Designing a nanobody against a yippee-like protein

The target is Protein yippee-like from the flowering plant group Mesangiospermae, or possibly one domain of it. The site consists mostly of loops, including the start of the chain, with a small contribution from strands.

Target sequence: MAGVILPRFYGCYNCRKPVARHDDIVSKYFVAGHRKRAFLFSHVVNVVAGPKEDRRLITGVHMVADVHCSDCGKVLGWRYEKVYEEAHKYKEDKTVLVKYKIVKLDW

Starting nanobody (VHH) sequence: EVQLVESGGGLVQPGGSLRLSCAASRFASDYLGEYWVRQAPGKGLEWVSEISWGGGRMKYPDSVKGRFTISRDNAKNTLYLQMNSLRPEDTAVYYCAAVVFTRGRKSGYTIKTYRGQGTLVTVSS

In silico complex, binder last:
């Protein structure tokens, strides 16, 4: 009976390498750019962070790094490296993945 | 294909401790996560502990939180479950499980789950 615990994974939209688990979503109401929905994840795998930079986001300026699929190199979202606004501190060390840049893997 | 072999089960008194081991047949570069699950007599499978590949996330259900600790020795490719303050309701067959991905032929990855044959833990006076 191997199906009692079957993790629901998302993969990279381009190569389908697994990058995040559905149960690790912290917030489903993130917005990337104007109309791009995104998820905040507490943990991601198989990504490589790019350079850290201060970036103006809708919630203020934060230090972030783009995250890339470790296999194909496509940008999938960003990681909060340092959050300067106390109200948004819960995002620190978490990763946003843009919804259209990930796909459900077999679920 | 991954083969998983559990060991370390046995008879222990309430309040005692055991450490379970799970040896894997190949290395973890394609693992997404590893689990301990258990099955008590007459019951279904119950998740007991989880560790993500890379070791950054460990999770426990309330029934074992604070008493059980999952860990991994990457050099030995071995997963451990340290069980402390054992209770009679912890009596079960304990299985390790791994979720892996395998590169598909042309265009992607397949996710597969493997489970060992289990090791019996009996907690009784």

Every structure and every verdict on binding here comes from a computed model of the interface, not from a measurement. Residues are numbered sequentially along each chain, not by an antibody scheme. Each variant edits the current lead, the best binder so far, which at first is the starting nanobody, with no reliable placement on the target.

1. What does R57->N/F101->A do? It ranks about the same, so the start remains the current lead. The edits remove a positive charge from the binding loop CDR2 and an aromatic ring from CDR3, but neither design is placed firmly enough to compare contacts.

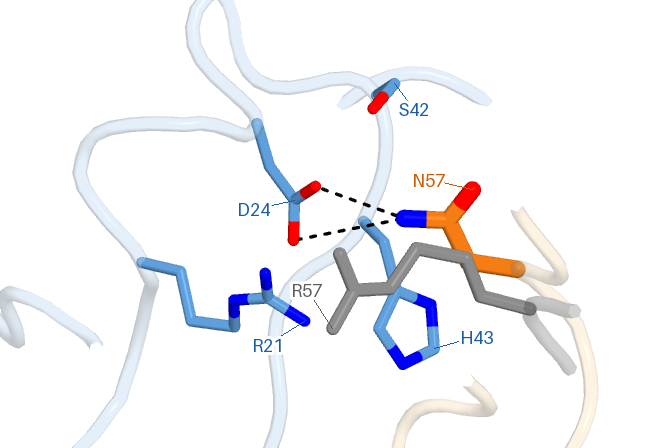
R57->N with target R21, D24, S42 and H43; close-ups show the old side chain in gray, the new one in orange and target residues in blue. In every panel, a dashed line is a polar contact in that particular model; the description keeps to bonds found in a majority of the models.

2. How do the same positions respond to R57->M/F101->R? The variant ranks worse and is dropped. In effect a positive charge moves from CDR2 to CDR3, but with the placement still uncertain, no contact explains the decline.

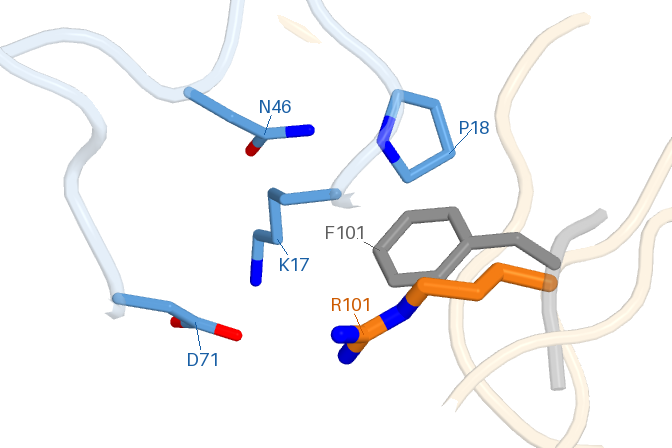
F101->R with target K17, P18, N46 and D71.

3. What about Y35->V/S52->P/S107->T/Y109->L, spread over all three binding loops? This also ranks worse and is set aside. Losing the tyrosine rings or constraining CDR2 with proline might be costly, though there is no dependable interface to check either idea against.

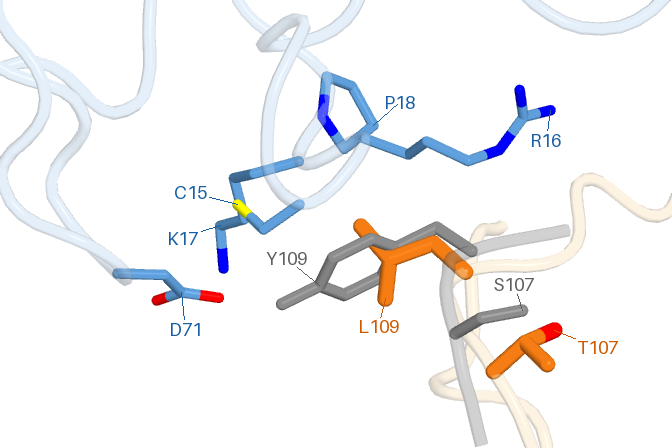
Y109->L/S107->T with target C15, R16, K17, P18 and D71.

4. Does adding aromatic bulk through Y35->W/R57->K/I111->F/T113->F matter? The ranking hardly moves, and the edits are not kept. A defined pose does emerge: binder W35 rests on target P7, binder F111 on target F9 and L105, and binder F113 on target M1, V4 and L6. Binder K57 forms a salt bridge with target D24. Plausible contacts alone do not guarantee a better rank.

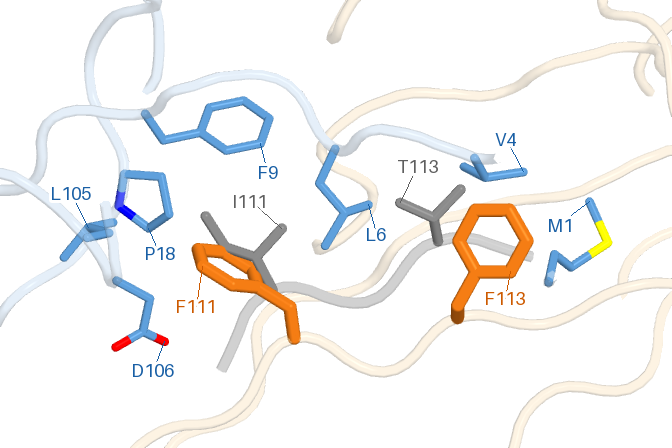
I111->F/T113->F with target M1, V4, L6, F9 and L105.

5. Where does Y35->L/G56->Y land? About level with the current lead, which stays. Here too the binder finds a defined position, with its L35 against target P7 and its Y56 lying on target H43 and hydrogen bonding to target D24. The contacts do not explain why no gain follows.

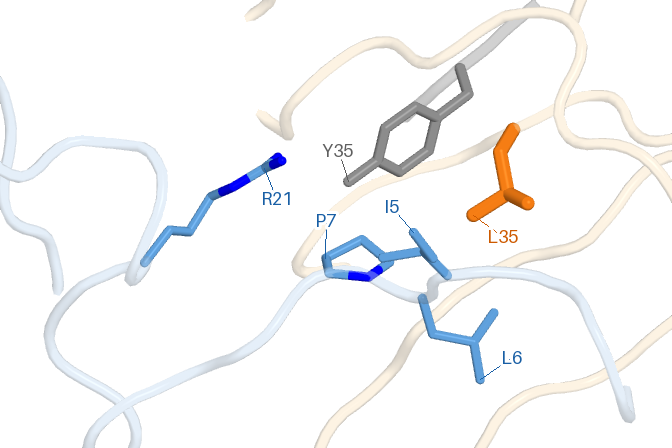
Y35->L with target I5, L6, P7 and R21.

6. What if F101->T/G108->S puts small hydroxyl side chains into CDR3? The rank is essentially unchanged, and neither edit is retained. The binder's position is unresolved both before and after, so there are no contacts to interpret.

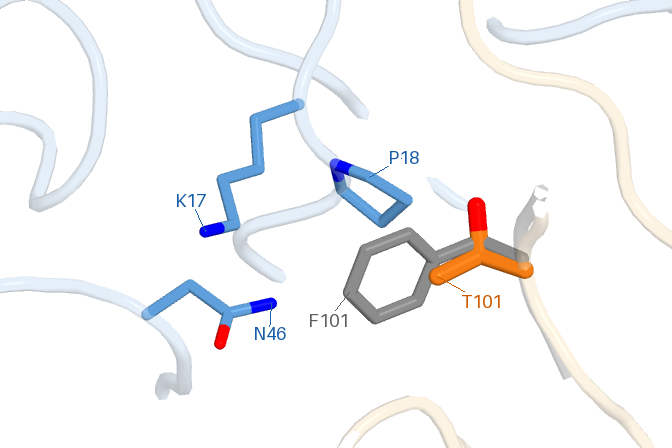
F101->T with target K17, P18 and N46.

7. How does L32->R/R57->Y/K59->G/S107->K fare? It ranks worse and is discarded. Positive charges leave CDR2 and appear in CDR1 and CDR3. That arrangement may suit the target less well, but no trustworthy pose supports the guess.

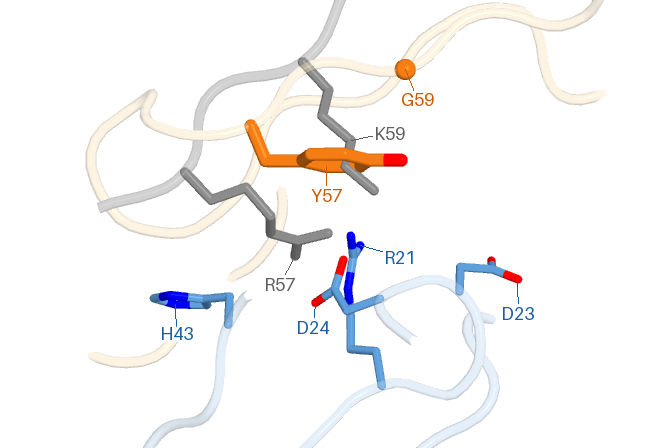
R57->Y/K59->G with target R21, D23, D24 and H43.

8. What comes of the conservative pair F101->Y/I111->L? Roughly a tie, leaving the start in place. Where no contacts could be assigned before, binder Y101 now lies against target K17 and P18, while binder L111 only grazes target F9, L105 and D106.

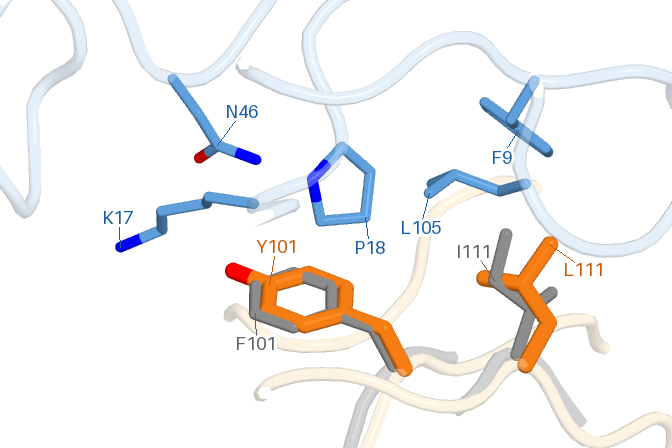
F101->Y/I111->L with target F9, K17, P18, N46 and L105.

9. And if L32->V/E50->S shortens side chains in CDR1 and CDR2? The result ranks worse, so binder L32 and E50 stay. Hydrophobic reach and a negative charge go together, and without a settled pose the loss cannot be traced to either.

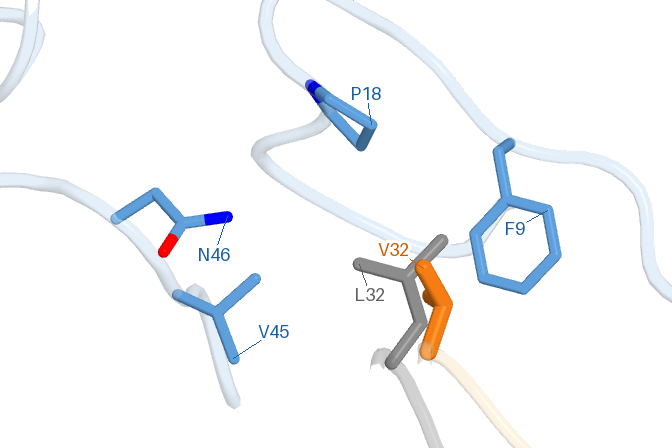
L32->V with target F9, P18, V45 and N46.

10. What happens with G54->Q/T113->A? This variant ranks better and becomes the current lead. The previously unplaced binder now has a defined pose, in which its Q54, in CDR2, packs against target V45 and hydrogen bonds to both the backbone and side chain of target N46. Binder A113, in CDR3, makes no lasting contact. Glutamine's amide can donate and accept hydrogen bonds, which suits an exposed loop and makes it the likelier contributor, although the edits are not tested apart.

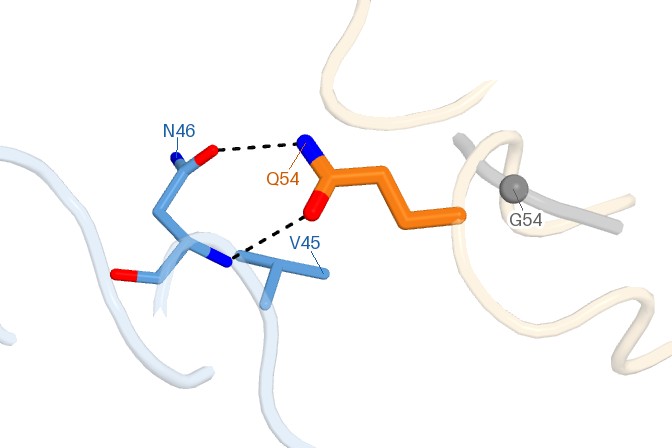
G54->Q with target V45 and N46.

11. How does the current lead take E50->G/Y109->Q? The variant ranks worse and is rejected. Binder E50 had a salt bridge with target R21, while binder Y109 lay across target R16, K17 and P18 and hydrogen bonded to target D71. After the edits, the pose is uncertain again. The charge pair, the broad ring or both probably help anchor the binder, which fits the decline in variant 9, where E50 is also replaced.

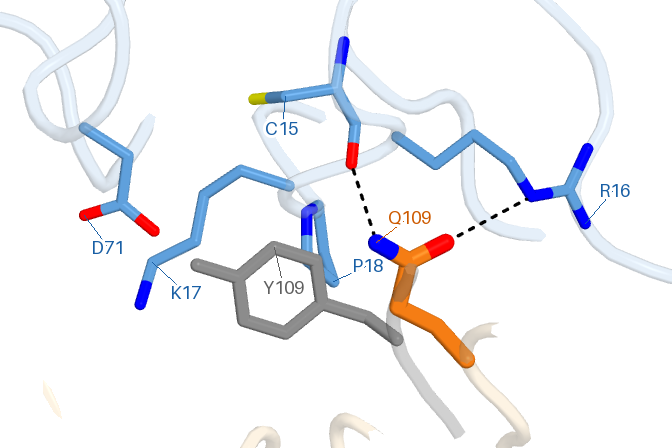
Y109->Q with target C15, R16, K17, P18 and D71.

12. What follows when G55->T/S107->G removes one glycine and adds another? The design ranks better, and both edits carry forward. Binder G55 only brushed target H43, whereas threonine packs against that ring and hydrogen bonds to it. In CDR3, position 107 merely trades a faint touch on target R16 for one on target C15. Threonine's methyl and hydroxyl offer a plausible explanation, though added CDR3 flexibility could contribute.

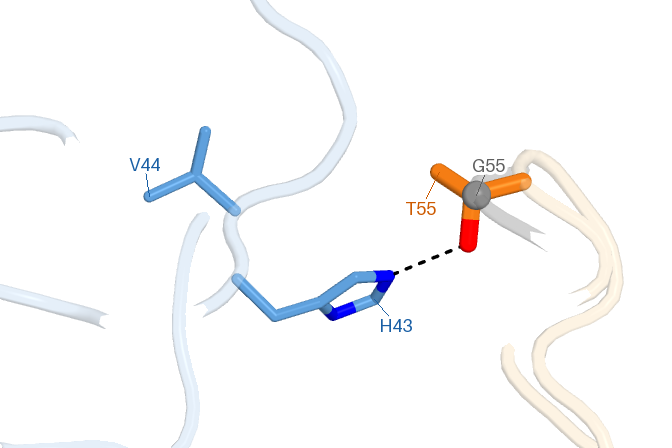
G55->T with target H43 and V44.

13. Do the like-for-like CDR3 edits V99->I/R103->K make a difference? They do: the variant ranks better and takes over as the current lead. Binder V99 touched target P7, and the larger isoleucine reaches target L6 as well. Binder K103 preserves the salt bridge that arginine made with target D71. Fuller coverage of a hydrophobic stretch may be the reason, but lysine's share is unknown.

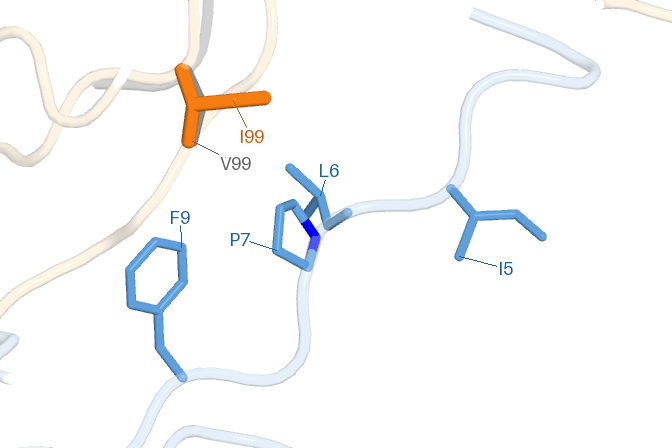
V99->I with target I5, L6, P7 and F9.

14. What is the effect of G33->L/F101->M? It ranks better, and the pair is adopted. In CDR1, glycine had no stable contact, while leucine reaches target F9 and R21. Binder M101 sits on target K17 and P18, as phenylalanine did. Binder Y35 loses its hydrogen bond to target R21, so the new packing, or methionine's more flexible fit, seems to outweigh that loss.

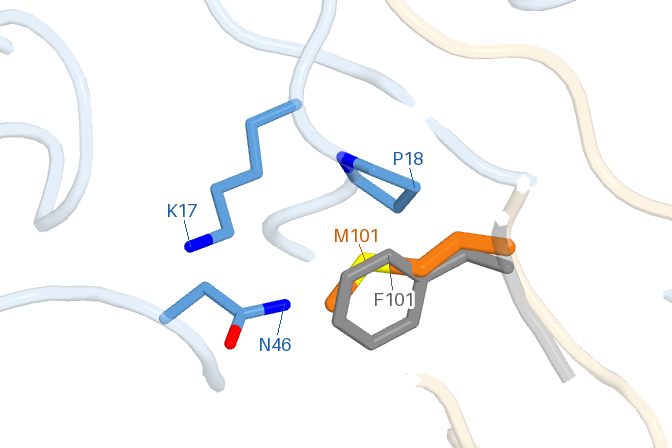
F101->M with target K17, P18 and N46.

15. Where does M58->K/G108->Y leave things? Much where they were, so the current lead holds. Binder position 58 has no consistent target contact with either side chain. Binder Y108 leans on target R16, where glycine only skimmed target C15 and R16, yet the added packing brings no evident benefit in this pairing.

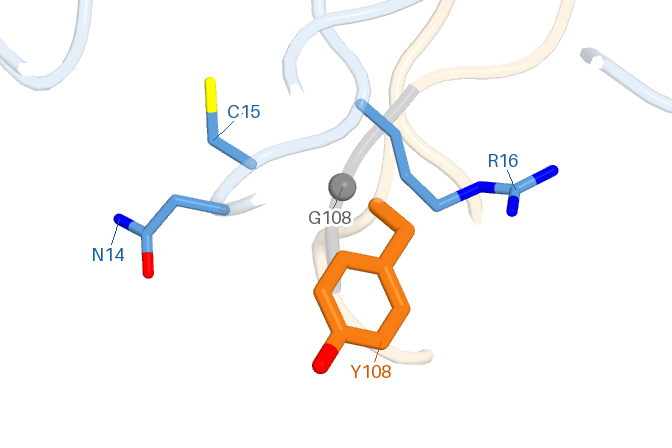
G108->Y with target N14, C15 and R16.

16. How does that tyrosine do as part of E34->I/S52->V/M101->H/G108->Y? The combination ranks better and becomes the current lead. Binder position 34 sheds a negative charge, with no persistent target contact before or after. Binder V52 packs against target H43, replacing serine's hydrogen bond to it. Binder H101 keeps the contact with target K17 and P18, and binder Y108 turns light touches on target C15 and R16 into packing. Meanwhile binder L33 loses contact with target R21. Extra nonpolar surface may help, but no single edit can be credited.

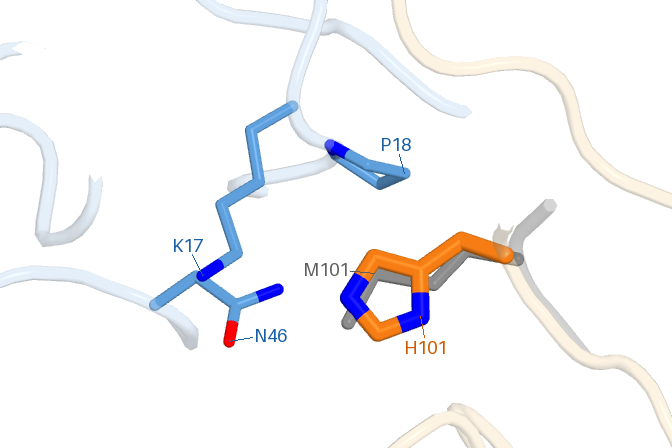
M101->H with target K17, P18 and N46.

17. What does E50->Q/V52->Q/T55->H/H101->L bring? It ranks far worse and is not kept. The binder adopts a different pose. Its position 50 exchanges the salt bridge with target R21 for a hydrogen bond to target R16. Binder positions 52 and 55 both leave target H43, with Q52 meeting target D106 and H55 scarcely reaching target D106 and W107. Binder position 101 moves from target K17 and P18 to target L6 and P7. Disturbing several CDR2 contacts at once probably undermines the earlier pose, though the edits' effects cannot be separated.

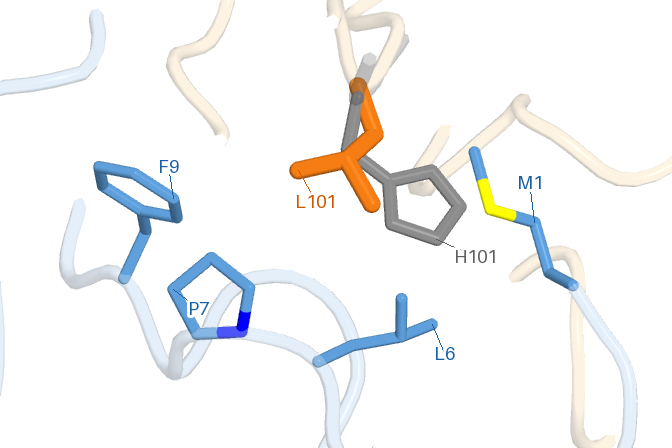
H101->L, with the old binder laid onto the new pose, and target M1, L6, P7 and F9.

The best design overall is variant 16, which ranks far better than the start and has a confidently predicted interface. It accumulates the edits of variants 10, 12, 13, 14 and 16.

Its sequence: EVQLVESGGGLVQPGGSLRLSCAASRFASDYLLIYWVRQAPGKGLEWVSEIVWQTGRMKYPDSVKGRFTISRDNAKNTLYLQMNSLRPEDTAVYYCAAIVHTKGRKGYYTIKAYRGQGTLVTVSS

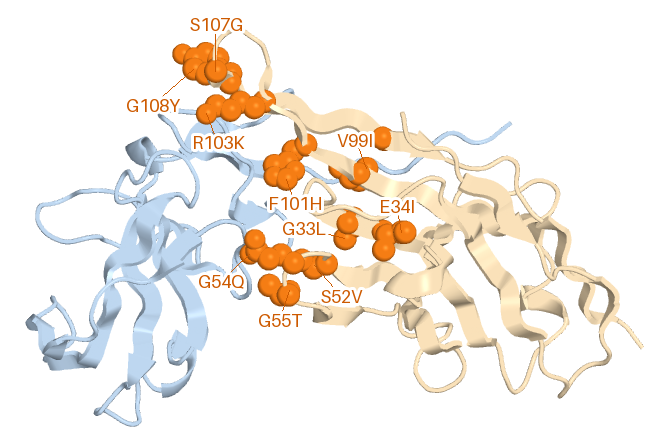
The whole final complex, with the target in pale blue, the binder in pale orange and side chains that differ from the start as orange spheres.

What, then, does this target want from a binder? In CDR2, the predictions favor complementary charges: an acid at binder position 50 for target R21, and basic residues at 57 and 59 for target D24, even though binder R57 also lies near the like charge of target R21. They also favor compact side chains, binder V52 and T55, around target H43, and an amide at binder position 54 for target V45 and N46.

In CDR3, the favored design covers target C15 through P18 with the rings of binder H101, Y108 and Y109, while binder K103 and Y109 engage target D71. Position 101 looks more permissive, since several sizeable side chains make the same contacts. The target's hydrophobic opening stretch is met by largely nonpolar partners: binder I99 and I111 at target L6, binder L32 at target F9, and binder Y35 and framework L45 at target V4. Binder Y35 and framework R115 add hydrogen bonds to that stretch's backbone.

The predictions argue against removing binder E50, Y109 or L32, and against stripping the positive charges from positions 57 and 59 together. Every variant that does so ranks worse, though always with other edits alongside. Added contacts are not enough in themselves: the designs that rank better keep these residues and build packing and hydrogen bonds around them.